A binder for this site on an AraC family transcriptional regulator from an unclassified Novosphingobium had to cover nonpolar side chains, among them Trp47, Phe52, Leu90 and Leu118, while accommodating the hydroxyls and charges around them.

Correction of scope aside, the chains were these.

Target: MRFDPELKGEIPAAADSVRGPWKRVVRAVLDLAGPEAQLVRHAETPWASVTFSGARHTIVLGFEGEQAMDAADLFIFALPDHEFTISGRLVADATIRAVDQNMQPSPRVQVEAELLVLDDV

Starting binder: DKLRYFLQFFRNYFRYRRYQRMKEKLEYELTEDPGADAEDLEAIERAFIRELERLRDKMIEILEAIRELA

Computed backbone of the complex, before any changes:
């Protein structure tokens, strides 16, 4: 399974559009972030313990322009406590890992989120 | 119709019991062999507790809806 994320904007990459549960996670995050968010990067790393299995998702969203700055702030505030409803999955943890902000030539923010998602609980 | 509400109640009840059993397994793993995963397992424990509370609240909501149909 290719693990390459879909990238938009400045980083060209060969996207491996694998249909499956990773799109549900990305879709749910984008639904929370709103229409002004752009998916910049997605990575998925398998995760397992003795009892449980799932994946760790890294999702980078981009927000550009003054109208998107409020959306970025709301996403950062809302993500950790958001109750995700994803069929067949449980989001056990959602954290903001990084925020990269630039004001020139126009406001732009990239937000890196990390989600721990359990298989079929 | 009350039947629809009872089916929803049982669906939530069985999910509640399933999360209880998974939480017991999680607590056992944390005690016996957490290893490098301890922080992640603790996050999972918090998620299970949150799910148990949500399901309990949902079941109460369904019982109140059933009472209103009487």
């Amino acid at each position: 399974m290719r693990f390459d994320p879909e990238l938009k904007g400045e980083i060209p990459a060969a996207a491996d559009s694998v249909r499956g549960p990773w799109k549900r996670v990305v879709r749910a995050v984008l639904d929370l972030a709103g229409p002004e968010a752009q998916l910049v990067r997605h990575a998925e790393t398998p995760w397992a313990s003795v009892t449980f299995s799932g994946a760790r998702h890294t999702i980078v969203l981009g927000f550009e322009g003054e109208q998107a700055m409020d959306a970025a702030d709301l996403f950062i505030f809302a993500l950790p406590d958001h109750e995700f409803t994803i069929s067949g999955r449980l989001v056990a943890d959602a954290t903001i890992r990084a925020v990269d902000q630039n004001m020139q030539p126009s406001p732009r923010v990239q937000v890196e989120a990390e989600l721990l998602v359990l298989d079929d609980v | 119709d009350k039947l629809r509400y009872f089916l929803q109640f049982f669906r939530n009840y069985f999910r509640y019991r399933r999360y209880q059993r998974m939480k017991e397994k999680l607590e056992y793993e944390l005690t016996e062999d957490p290893g490098a995963d301890a922080e992640d397992l603790e996050a999972i424990e918090r998620a299970f507790i949150r799910e148990l509370e949500r399901l309990r609240d949902k079941m109460i909501e369904i019982l109140e809806a059933i009472r209103e149909l009487a």

The binder began with two helices against the site. Helix 1 met target Val121 and the loop from Ser49 to Phe52, while helix 2 lay across the nonpolar strand residues. All structures and outcomes here were computed, and no affinity was measured. Every substitution was in the binder.

## Round 1: position 51

As a result of p.Glu51Asp, much predicted affinity was lost. In helix 2, Glu51 had rested against target Leu90, despite the like charge of target Glu83 nearby. Aspartate, one methylene shorter, made no steady contact, suggesting that reach mattered here.

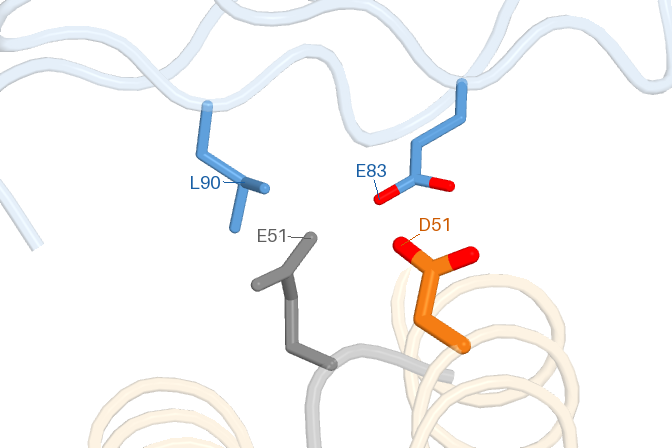
Binder p.Glu51Asp near target Glu83 and Leu90, with the old side chain gray, the new one orange and target residues blue. In every panel, a dashed line is a polar contact in that particular model; the text counts only contacts that most of the models share.

## Round 2: position 44

The p.Ile44Val mutant was expected to bind much as the best design so far did. Isoleucine in helix 2 had touched target Trp47, Ala92, Leu116 and Leu118; valine kept only Ala92 and Leu118. Binder Leu41 now met Trp47, perhaps compensating. Isoleucine stayed.

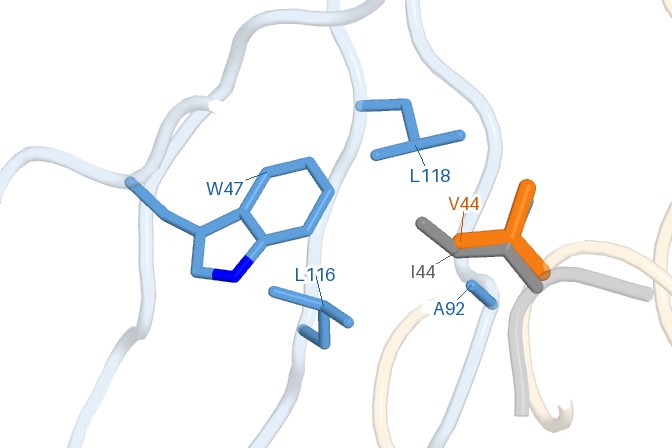
Binder p.Ile44Val with target Trp47, Ala92, Leu116 and Leu118.

## Round 3: position 25

Against the target, the p.Lys25Glu variant performed, in prediction, on par with the best design so far. Both side chains leaned from helix 1 onto target Thr51, a contact apparently indifferent to the sign of the charge. Lysine stayed.

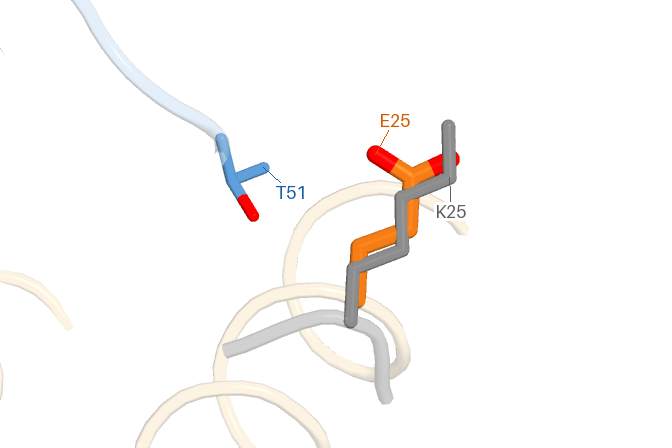
Binder p.Lys25Glu beside target Thr51.

## Round 4: position 11

With p.Arg11Tyr, predicted affinity was gained, and the variant became the best design so far. Neither arginine nor tyrosine at this helix 1 position touched the target steadily, so the contacts left the gain unexplained.

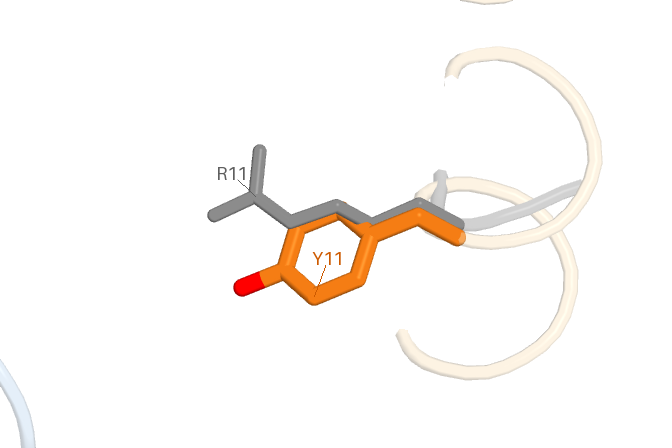
Binder p.Arg11Tyr, with no target residue close enough to draw.

## Round 5: position 29

The p.Glu29Asp mutant was predicted to bind about as avidly as the best design so far. From helix 1, Glu29 had hydrogen-bonded to target Ser49 and Thr51 and to the backbone of Val50 and Thr51. Aspartate kept just a bond to Thr51, but binder Met22 and Leu41 picked up target Phe52 and Trp47, respectively, possibly offsetting the loss. Glutamate stayed.

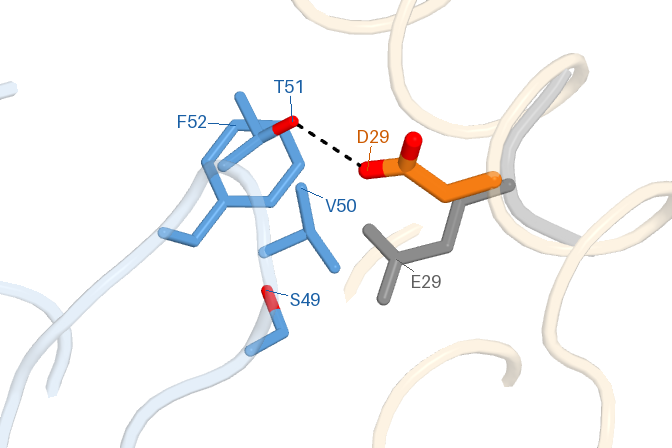
Binder p.Glu29Asp with target Ser49, Val50, Thr51 and Phe52.

## Round 6: position 40

The p.Asp40Glu variant performed far worse in the model than the best design so far. In helix 2, Asp40 had formed a salt bridge with target Arg56, hydrogen-bonded to Trp47 and nestled against Trp47 and Leu116. Glutamate kept the bridge and packing but not the hydrogen bond, and binder Arg18 lost its bond to the backbone of target Asp120. The extra methylene may have strained the fit.

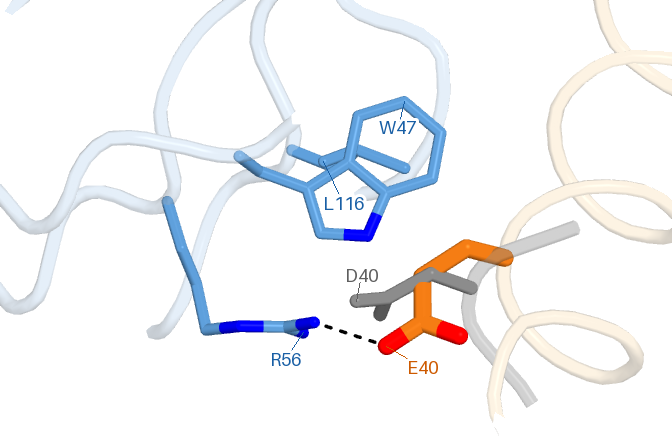
Binder p.Asp40Glu among target Trp47, Arg56 and Leu116.

## Round 7: position 26

As a result of p.Leu26Trp, predicted affinity fell sharply. Leucine in helix 1 had lain against target Phe52; with tryptophan, the binder could not be placed reliably. The indole was plausibly too bulky for the space.

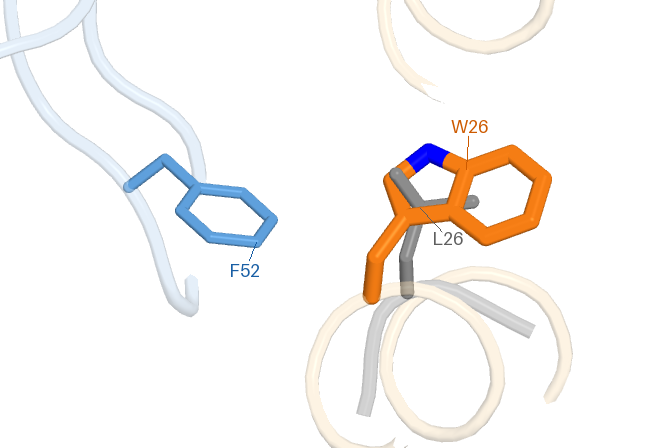
Binder p.Leu26Trp beside target Phe52.

## Round 8: positions 18 and 25

The p.Arg18Leu + p.Lys25Tyr mutant was expected to bind far less avidly than the best design so far. Leucine could not replace the hydrogen bond from Arg18 to the backbone of target Asp120, and tyrosine brought a ring where lysine had met target Thr51. The binding geometry became uncertain, and either helix 1 change could have been responsible.

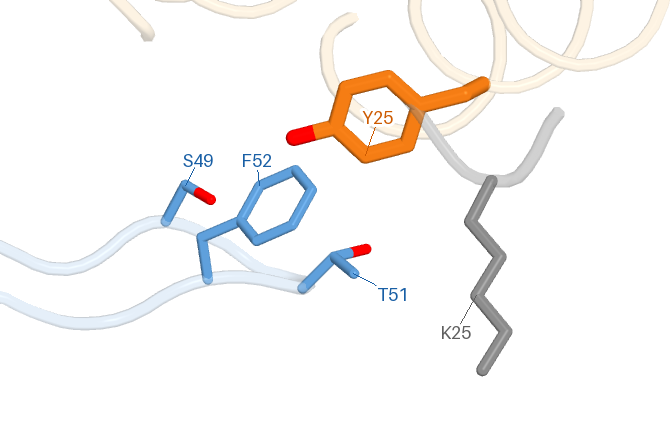
Binder p.Lys25Tyr with target Ser49, Thr51 and Phe52.

## Round 9: positions 40 and 43

Against the target, p.Asp40Glu + p.Ala43Leu performed far worse in prediction than the best design so far. Leu43 touched target Asp93, as alanine had. Glu40 this time kept all of aspartate's contacts, including the hydrogen bond to target Trp47, so the contacts did not explain the drop. Glutamate had already fared badly alone, leaving leucine's effect unknown.

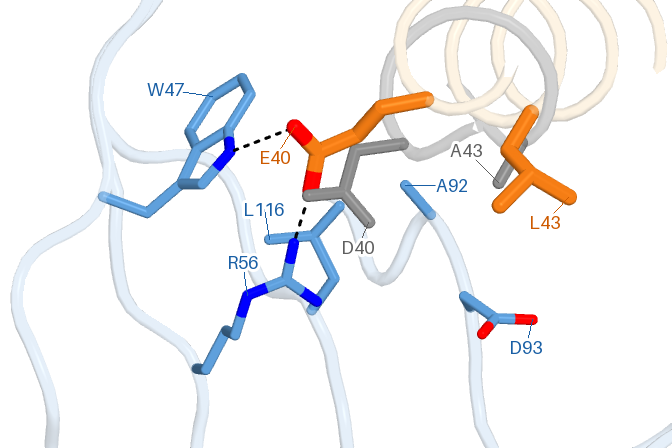
Binder p.Asp40Glu + p.Ala43Leu with target Trp47, Arg56, Ala92, Asp93 and Leu116.

## Round 10: positions 29 and 50

With p.Glu29Arg + p.Arg50Tyr, a great deal of predicted affinity was lost, and no dependable arrangement of the complex emerged. Arg50 in helix 2 had only grazed target Val91 and Ala92, whereas Glu29 had gripped the loop at target Ser49 to Thr51. Exchanging a hydrogen-bond acceptor for a donor there was a plausible cause, though not an isolated one.

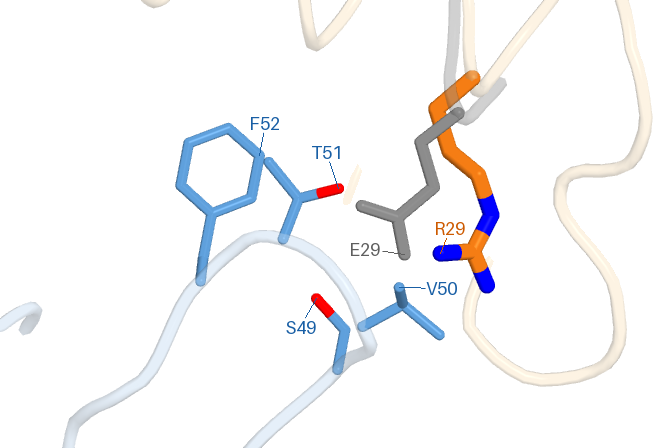
Binder p.Glu29Arg with target Ser49, Val50, Thr51 and Phe52.

## Round 11: position 58

The p.Lys58Arg mutant was expected to bind just about as the best design so far did. The exchange preserved a positive charge in helix 2, and neither residue engaged the target steadily. Lysine stayed.

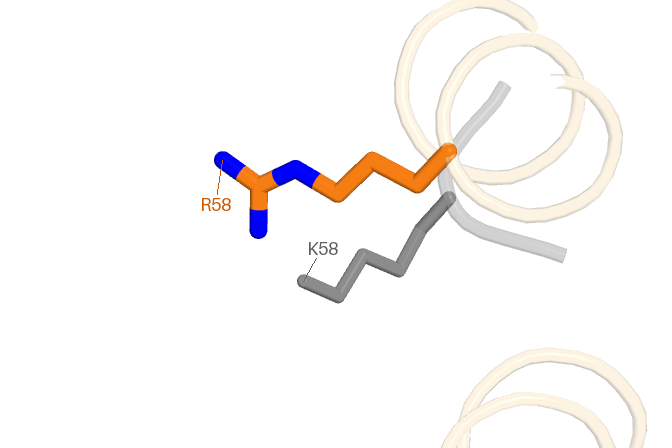
Binder p.Lys58Arg, with no target residue within drawing range.

## Round 12: positions 43 and 54

The p.Ala43Glu + p.Arg54Ser variant performed far worse in the model than the best design so far. Glu43 set a carboxylate against target Asp93, while Ser54 gave up arginine's salt bridge to target Glu83. Both helix 2 changes looked electrostatically costly, but their shares could not be separated.

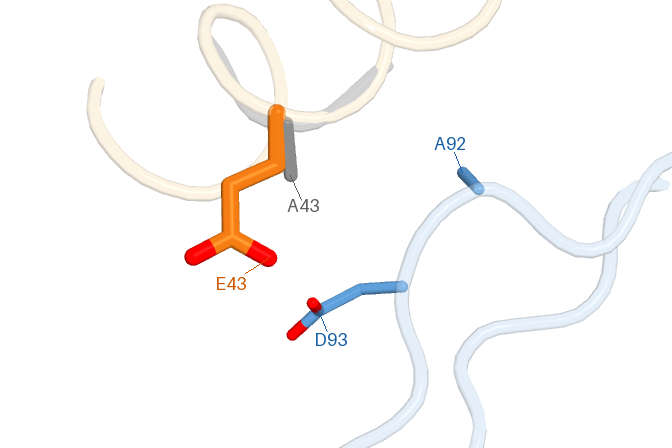
Binder p.Ala43Glu beside target Ala92 and Asp93.

## Round 13: position 4

As a result of p.Arg4Glu, predicted affinity was neither clearly gained nor lost. This position, early in helix 1, had no lasting target contact with either charge. Arginine stayed.

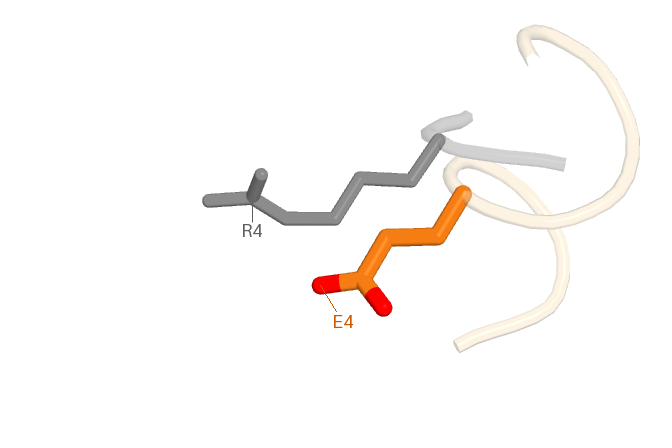
Binder p.Arg4Glu, with no target residue near enough to show.

## Round 14: positions 18 and 40

The p.Arg18Ala + p.Asp40Glu mutant was predicted to bind far less avidly than the best design so far. Ala18 merely brushed target Val121, although binder Arg15 and Tyr19 took over contact with target Asp120. Glu40 kept its bridge to target Arg56 but lacked the Trp47 hydrogen bond, and helix 2 shed contacts with target Leu90, Ala92 and Leu118. Glutamate alone could have accounted for the decline.

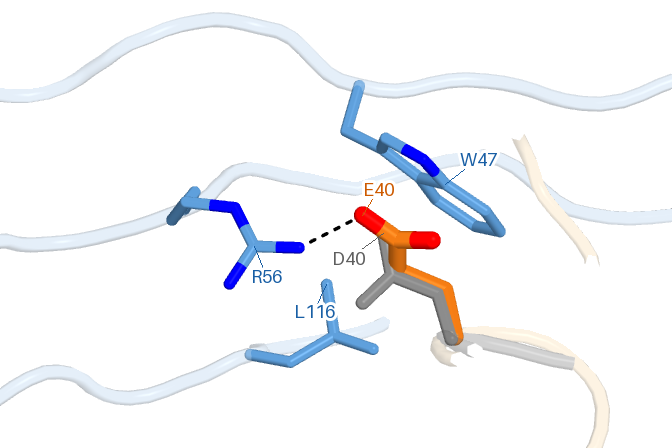
Binder p.Asp40Glu with target Trp47, Arg56 and Leu116, the old binder overlaid on the new pose.

## Round 15: positions 19 and 29

Against the target, p.Tyr19Arg + p.Glu29Leu performed far worse in prediction than the best design so far. Arg19 lost tyrosine's faint contact with target Leu90 and Val121. Leu29 reached target Phe52 but forfeited glutamate's hydrogen bonds, and binder Arg18 released the backbone of target Asp120. Leaving the loop without a polar partner may have hurt, though the two changes were confounded.

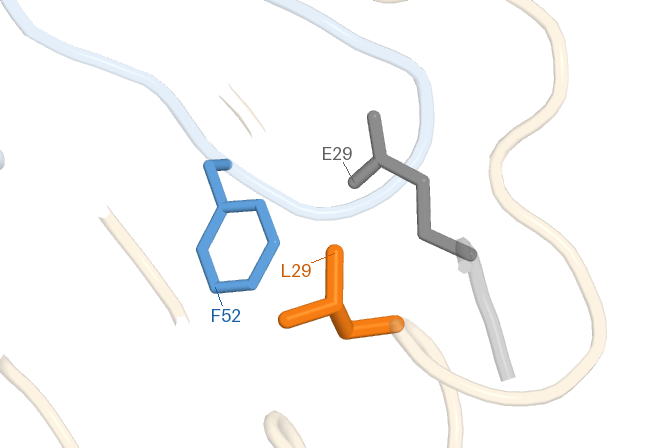
Binder p.Glu29Leu beside target Phe52, the old binder overlaid on the new pose.

## Round 16: position 40

With p.Asp40Asn, predicted affinity was essentially unchanged. Asparagine still lay against target Trp47 and Leu116 and replaced the Arg56 salt bridge with a hydrogen bond, while binder Asp37 took over hydrogen bonding to Trp47. Set beside the glutamate variants, this suggested that length mattered more than charge. Aspartate stayed.

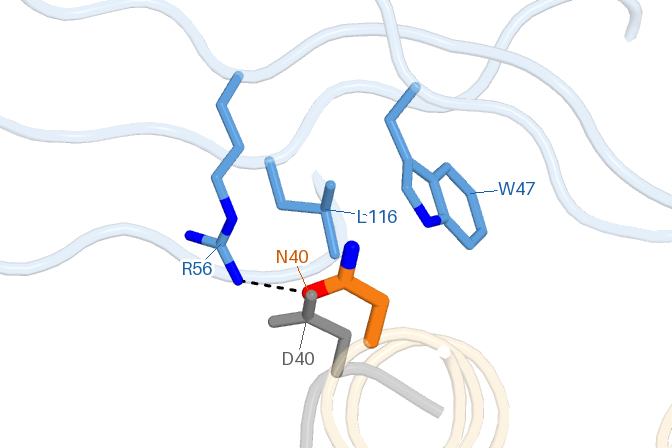
Binder p.Asp40Asn among target Trp47, Arg56 and Leu116.

## Round 17: positions 12 and 33

The p.Asn12Phe + p.Asp33His mutant was expected to bind more avidly than the best design so far, and replaced it. Neither original residue had held a steady contact. Now Phe12 in helix 1 met target Leu7, and His33 in the connecting loop met target Val50. Binder Arg15 and Arg18 gained contacts with target Val121, while binder Glu51 left target Leu90. A wider footprint probably helped, but neither substitution could be credited alone.

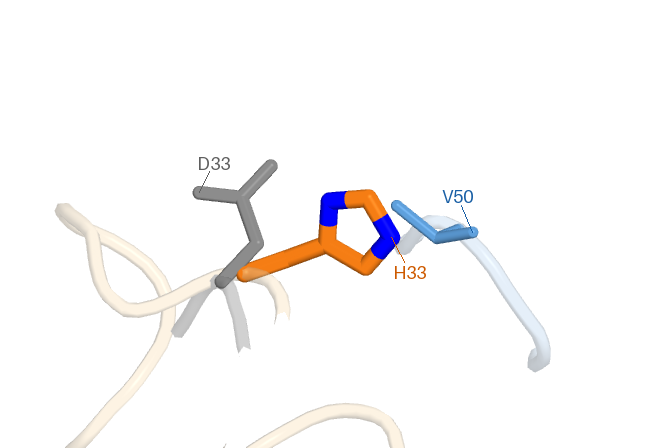
Binder p.Asp33His beside target Val50, the old binder overlaid on the new pose.

## What the predictions favored

The best design overall carried p.Arg11Tyr + p.Asn12Phe + p.Asp33His. It was predicted to bind far better than the starting binder, with a confidently modelled interface.

Final binder: DKLRYFLQFFYFYFRYRRYQRMKEKLEYELTEHPGADAEDLEAIERAFIRELERLRDKMIEILEAIRELA

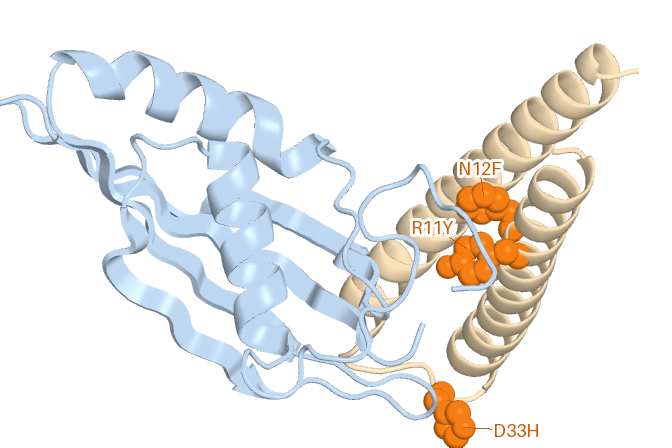
The final complex, with the target pale blue, the binder pale orange and side chains that differ from the start as orange spheres.

The predictions favored a nonpolar center, with binder Met22, Leu26, Leu41 and Phe48 around target Phe52, and isoleucine or valine at 44 against target Ala92 and Leu118. At the rim they favored rings: in the final complex, binder Tyr11, Phe12 and His33 met target Ile11, Leu7 and Val50, respectively.

The binder's polar anchors were a carboxylate at 29 for the target's Ser49 to Thr51 loop and a short aspartate or asparagine at 40 for target Arg56. Position 51 preferred glutamate to aspartate, although its Leu90 contact did not survive into the final complex. Binder Arg18 and Arg54, which ended up engaging target Asp120 and Glu10, seemed worth keeping, but were never changed alone.

The clearest things to avoid were tryptophan at binder position 26, glutamate at 40 and aspartate at 51. On the weaker evidence of paired substitutions, the predictions also disfavored removing the carboxylate at 29 or placing one at 43, against target Asp93.